This site on a bacterial zinc ribbon domain-containing protein posed a mixed chemical problem. It offered an exposed strand edge with backbone groups free to hydrogen-bond, hydrophobic side chains to cover, and charges of both signs nearby. The starting design, an 85-residue minibinder, met it mainly with its first helix and third strand. All structures and binding outcomes here were computational predictions, and none was measured.

Target: MGMSYEAICNDCGAKFTANEGGGFVFHLLHCDRCGAERAISFKEIGEPHLRYIKGLGVPYSGMTAEHDRHIQETYPGDPMDRDEYEAAVEQLCGQCECGGAYRFNAPPRCPECRSANLRKDPAARRICYD

Starting binder: MRKLELSEEDIRRIREFLLKMLGIDVDGESEDPSKYLPPSPDLEVYRALRVKSGDDYYRIIFVDDPGMPDWIRLRIFFIDEEEAR

Here is the predicted structure of the unmutated complex.
Amino acid sequence: MGMSYEAICNDCGAKFTANEGGGFVFHLLHCDRCGAERAISFKEIGEPHLRYIKGLGVPYSGMTAEHDRHIQETYPGDPMDRDEYEAAVEQLCGQCECGGAYRFNAPPRCPECRSANLRKDPAARRICYD
Amino acid sequence: MRKLELSEEDIRRIREFLLKMLGIDVDGESEDPSKYLPPSPDLEVYRALRVKSGDDYYRIIFVDDPGMPDWIRLRIFFIDEEEAR
């Protein structure tokens, strides 16, 4: 599950839209240096994603449960654990234009000063997504 | 009772979000929301689109959660068309 919100940088006061978390069809990563967003679809990931689902032993989500169970029961490839999978996905995302790397655990950052010290604008809508 | 209302700014944010997350440059085709079961019985699908991203098709369902405060009531679900069959 993910969330889109209006962020306010506590260090410089800039306002911007930030997104955190992936959904049923993609992951969202951030550059560990500048905070740039990189979405990568499960279709773009390809076989590593099938291997990851096989290794879970439970559904990825309720909405995908039938599809995931079918993969877990029938896909012939070797499973991939979370650490292997996340490393493969991070490598597929490539290098950020600023020279940093996209990471699953990197936070959003202010586009003006690169601070991760952010707050959510209480006057603005948040949008949940999956 | 209260209807979910989206401002022009909310709509702009949603379009930018779709472009960023799935590279959707073209308008999707509207679909009948009644074709979709909500993720839970307390949710309401009020809009559905079929969109193309590269060679892949997705369905996007816009869901209202009336049990939540107005500022977080909107939820968006992405459905891989292959998984929707």

Every edit was made to the binder and judged against the running best.

## Trial 1: D10->Q

D10->Q, in the first helix, ranked better and was carried forward. The aspartate had formed a salt bridge with target R125, whereas the neutral glutamine only lay against it. The binder also shifted, bringing its W71 against target M3 and C128, so the gain may have come from the new placement.

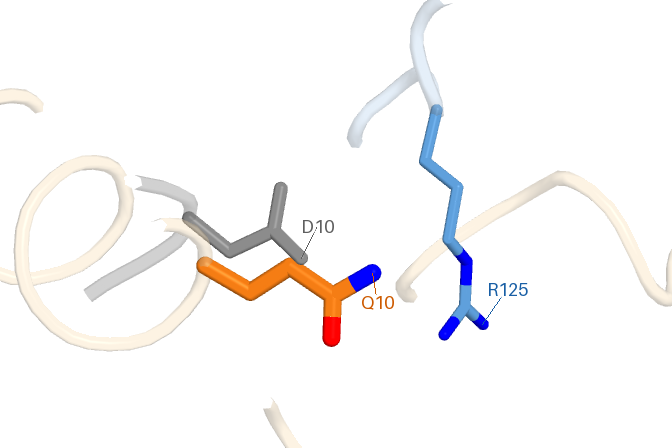
D10->Q beside target R125, with the old side chain gray, the new one orange and target residues blue. In every panel, a dashed line is a polar contact in that particular model; only those that persist from model to model count as bonds in the text.

## Trial 2: I72->M

I72->M ranked far worse. In the third strand, the isoleucine had packed against target R125 and I127 and made backbone hydrogen bonds to R126 and C128. Methionine only grazed the target, and the binder moved. A flexible, unbranched side chain probably supported this strand pairing less well.

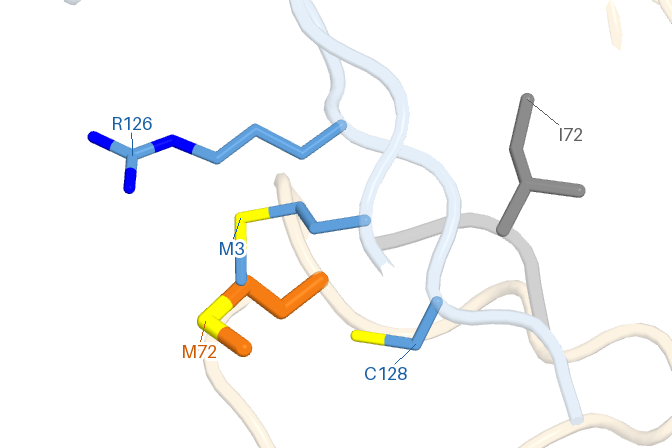
I72->M near target M3, R126 and C128, with the old binder laid onto the new pose.

## Trial 3: E5->D

E5->D left the ranking about the same and was not kept. This loop glutamate had only brushed target R125, and the shorter aspartate made no lasting contact, so there was apparently little to lose.

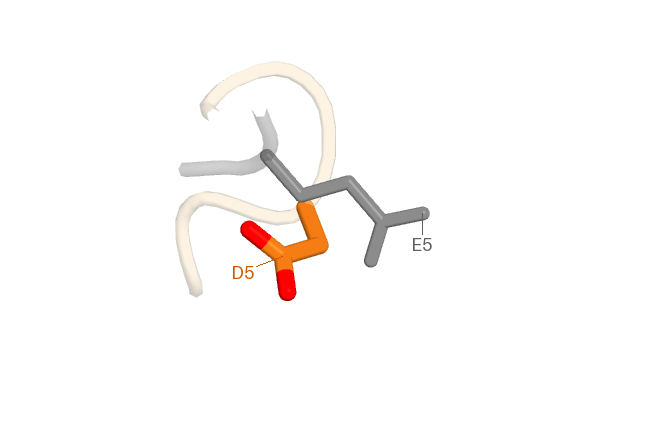
E5->D, with no target residue close enough to draw.

## Trial 4: R13->K and I72->L

Together, R13->K and I72->L ranked far worse. In the helix, lysine kept the salt bridge to target E6 but lost arginine's hydrogen bonds to S4 and R125. In the strand, leucine touched target R126 and C128 without isoleucine's backbone bonds, and the binder shifted. Either edit could have been responsible.

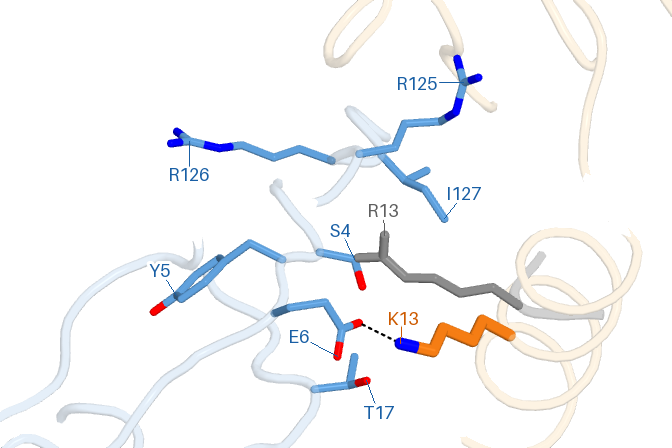
R13->K among target S4, Y5, E6, R125 and I127.

## Trial 5: L74->W

With L74->W, the design ranked far worse. The strand leucine had rested on target I127 and Y129 while its backbone paired with C128 and D130. The variant could not be placed reliably, leaving its contacts unknown, but tryptophan was plausibly too bulky.

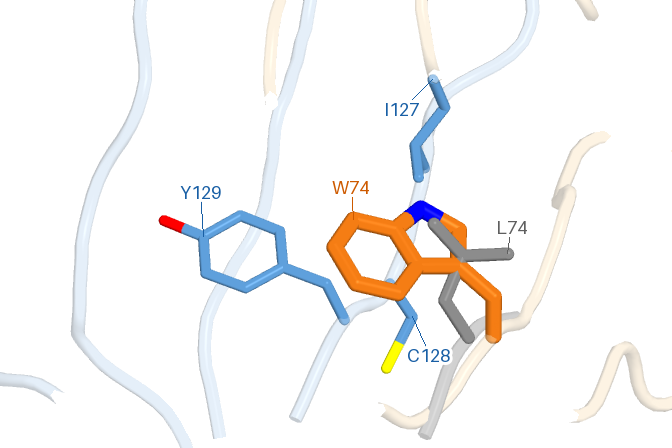
L74->W beside target I127, C128 and Y129.

## Trial 6: F17->L

F17->L ranked better and joined the running best. From the helix, phenylalanine had contacted target S4, N19 and Y129, while leucine settled against I127 and Y129. The smaller side chain perhaps fitted this hydrophobic pair more comfortably.

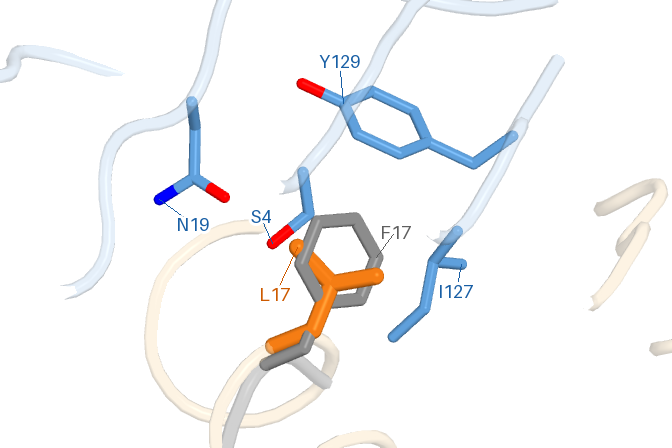
F17->L near target S4, N19, I127 and Y129.

## Trial 7: K3->L and L74->V

The pair K3->L and L74->V ranked worse. Binder position 3, in a loop, had no stable contact before or after. Valine preserved the backbone bonds to target C128 and D130 but no longer reached I127 and Y129. That lost packing was the likelier cause, though it was not isolated.

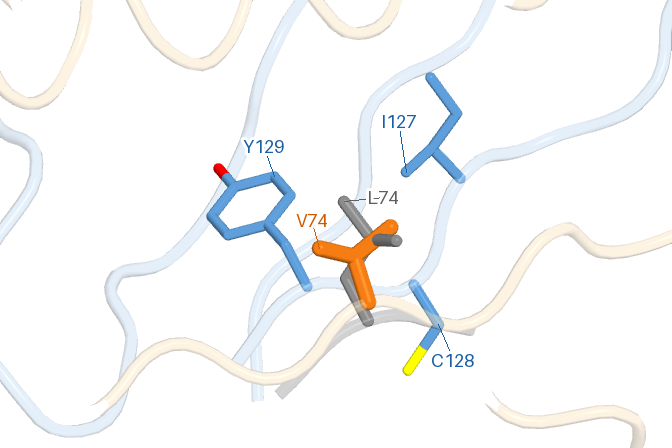
L74->V beside target I127, C128 and Y129.

## Trial 8: L22->N and D70->N

L22->N with D70->N ranked far worse. The helix leucine had covered target V25 and F26, but polar asparagine touched only F26. Loop position 70 went from glancing contact to a backbone bond with target R126, while binder residues 75 and 77 lost target F24. Poorer hydrophobic cover may have hurt, but the edits could not be separated.

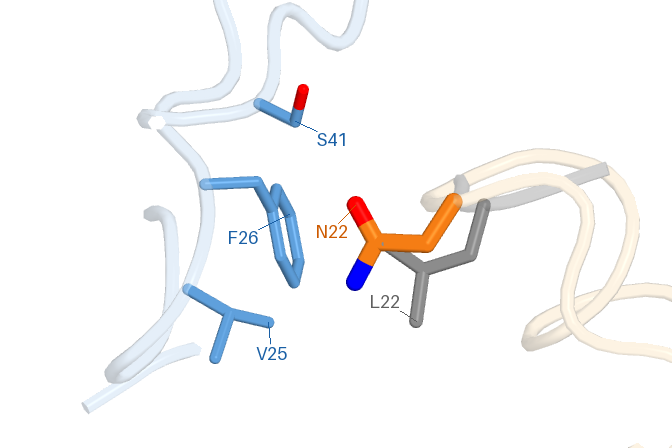
L22->N near target V25, F26 and S41.

## Trial 9: F77->P

F77->P ranked far worse. The strand phenylalanine had contacted target F24 and M63, and proline retained only M63. Neighboring binder I76 also lost its backbone bond to target D130. Proline has no aromatic ring or amide hydrogen and restricts the backbone, so it may have disturbed both packing and strand shape.

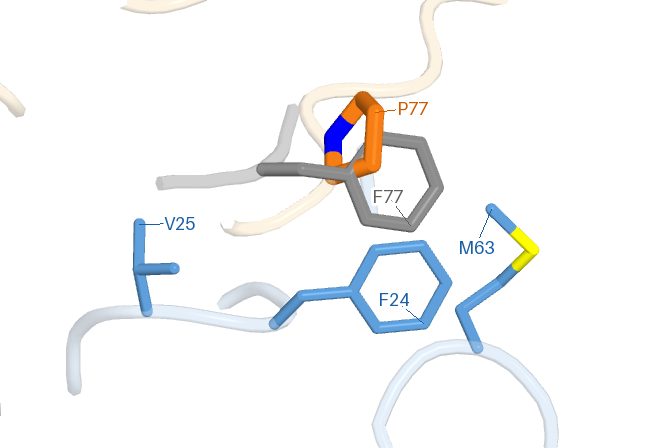
F77->P near target F24, V25 and M63.

## Trial 10: Q10->R and I72->V

Combining Q10->R and I72->V ranked worse. Where glutamine had skimmed target R125, arginine brought a like charge close, although it also hydrogen-bonded to the R126 backbone. Valine touched target R126 and C128 but lost isoleucine's backbone bonds and I127 contact as the binder shifted. Repulsion, poorer pairing or both could have contributed.

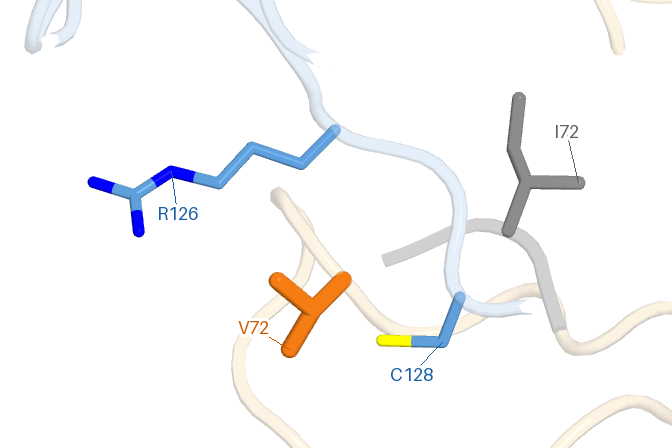
I72->V near target R126 and C128, with the old binder laid onto the new pose.

## Trial 11: F78->P

F78->P ranked about the same and was set aside. At this strand position, proline kept phenylalanine's contact with target V25 but not K43. The I76 backbone bond to target D130 and the F77 contact with target F24 disappeared too, so those losses alone could not explain trial 9.

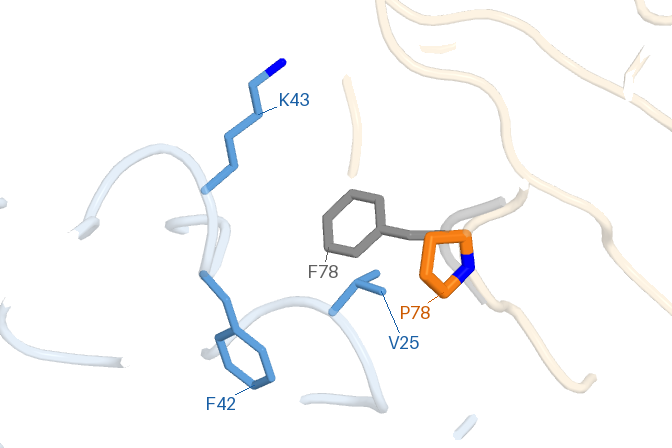
F78->P near target V25, F42 and K43.

## Trial 12: R13->F

R13->F ranked far worse. Arginine had paired its charge with target E6, hydrogen-bonded to the R125 backbone and lain against I127. Phenylalanine touched target T17 and I127 but could make neither polar interaction, suggesting that hydrophobic contact was not enough here.

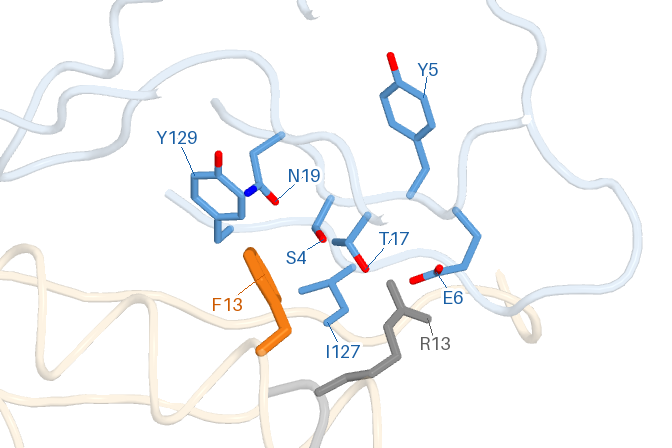
R13->F among target E6, T17 and I127.

## Trial 13: L17->A

After L17->A, the design ranked far worse. Leucine's packing against target I127 and Y129 gave way to faint contacts. Alongside trial 6, this suggested a preferred size: leucine suited the space better than phenylalanine, while alanine left it underfilled.

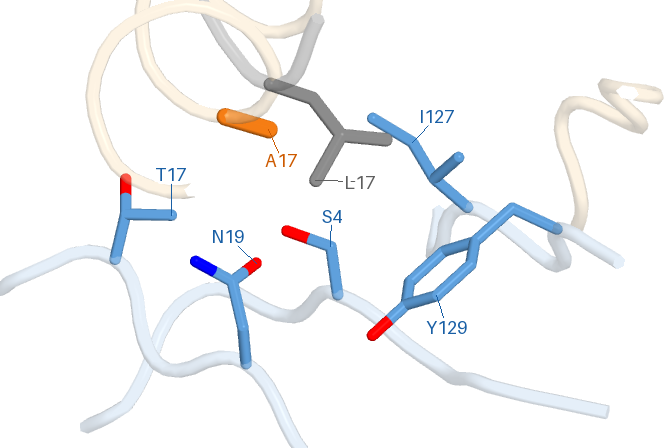
L17->A near target S4, N19, I127 and Y129.

## Trial 14: W71->A and R75->E

W71->A with R75->E ranked better, and both strand edits were carried forward. Tryptophan had packed against target M3, R126 and C128; alanine kept only R126, while binder M68 gained contacts with target M1 and C128. Glutamate retained arginine's contact with target F24 but replaced a salt bridge to D130 with a like-charge approach. Removing the ring may have made room for binder M68, but the contacts did not clearly explain the gain, and neither edit was tested alone.

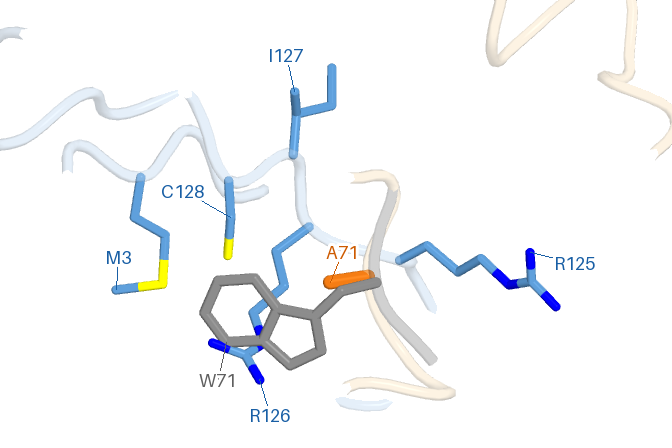
W71->A near target M3, R126 and C128.

## Trial 15: P38->L and F78->P

P38->L plus F78->P made little difference to the ranking, and neither was kept. Binder loop position 38 had no persistent target contact in either form. Proline 78 again held target V25 and gave up K43, consistent with the ring being dispensable.

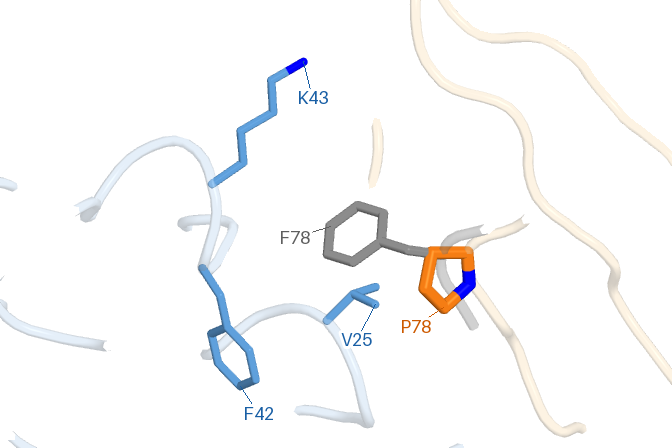
F78->P beside target V25, F42 and K43.

## Trial 16: L4->I

L4->I ranked about the same and was dropped. Neither side chain made sustained contact with the target from this loop, which probably explained the indifference.

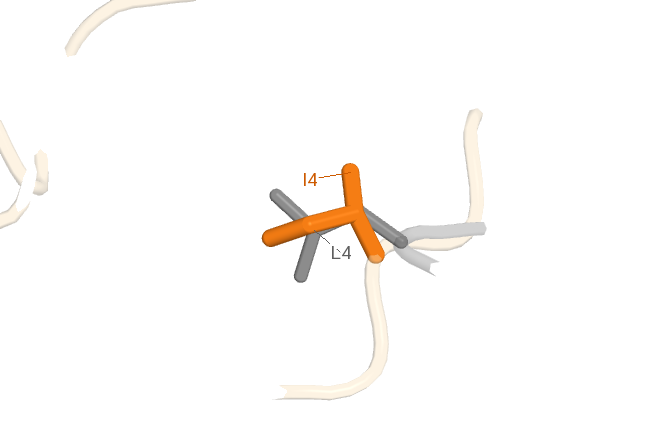
L4->I, with no target residue near enough to show.

## Trial 17: P39->D and F77->P

P39->D and F77->P together ranked worse. In its loop, aspartate kept proline's contact with target M63 and added G62 and a hydrogen bond to the M63 backbone. Proline 77 again lost target F24. Trial 9 made F77->P the likelier cause, leaving the value of P39->D unknown.

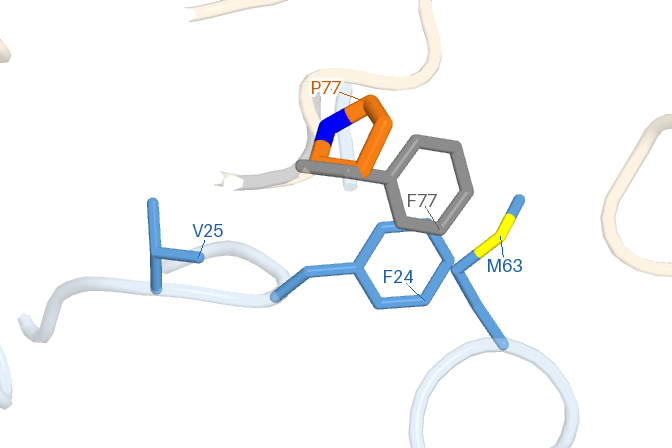
F77->P beside target F24, V25 and M63.

## The final design

The best design came from trial 14 and carried D10->Q, F17->L, W71->A and R75->E. It ranked far better than the start, with a confidently predicted interface.

Final binder: MRKLELSEEQIRRIRELLLKMLGIDVDGESEDPSKYLPPSPDLEVYRALRVKSGDDYYRIIFVDDPGMPDAIRLEIFFIDEEEAR

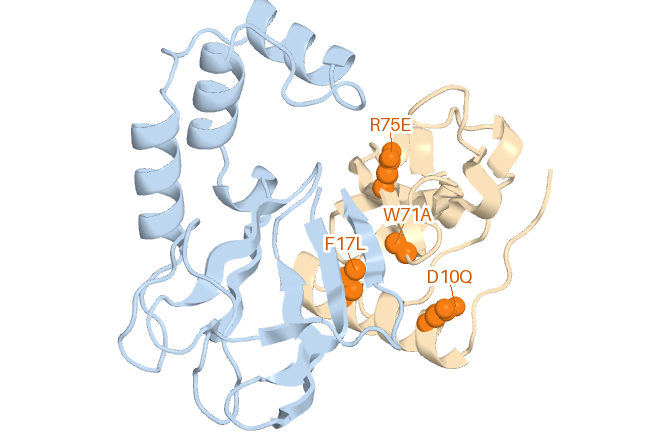
The final complex, with the target pale blue, the binder pale orange and side chains differing from the start as orange spheres.

## What this target wants

The predictions favored a binder strand paired with the backbone of target R126, C128 and D130, with isoleucine at binder position 72 and leucine at 74. Target I127 and Y129 were best served by medium-sized hydrophobic side chains, including leucine at binder position 17. Arginine was favored at binder position 13, where it could reach both target E6 and the R125 backbone.

Further along, the predictions favored binder F77 against target F24 and M63. Binder M21 and L22 covered the patch around target F26, though neither was tested alone. Binder positions 4, 5 and 78 tolerated the edits tried.

The changes to avoid, by these predictions, were methionine at binder position 72, tryptophan at 74, alanine at 17, phenylalanine at 13 and proline at 77. Salt bridges were not automatically worth keeping: neutral glutamine was favored at position 10, and alanine 71 with glutamate 75 was favored as a pair despite the like charge of target D130.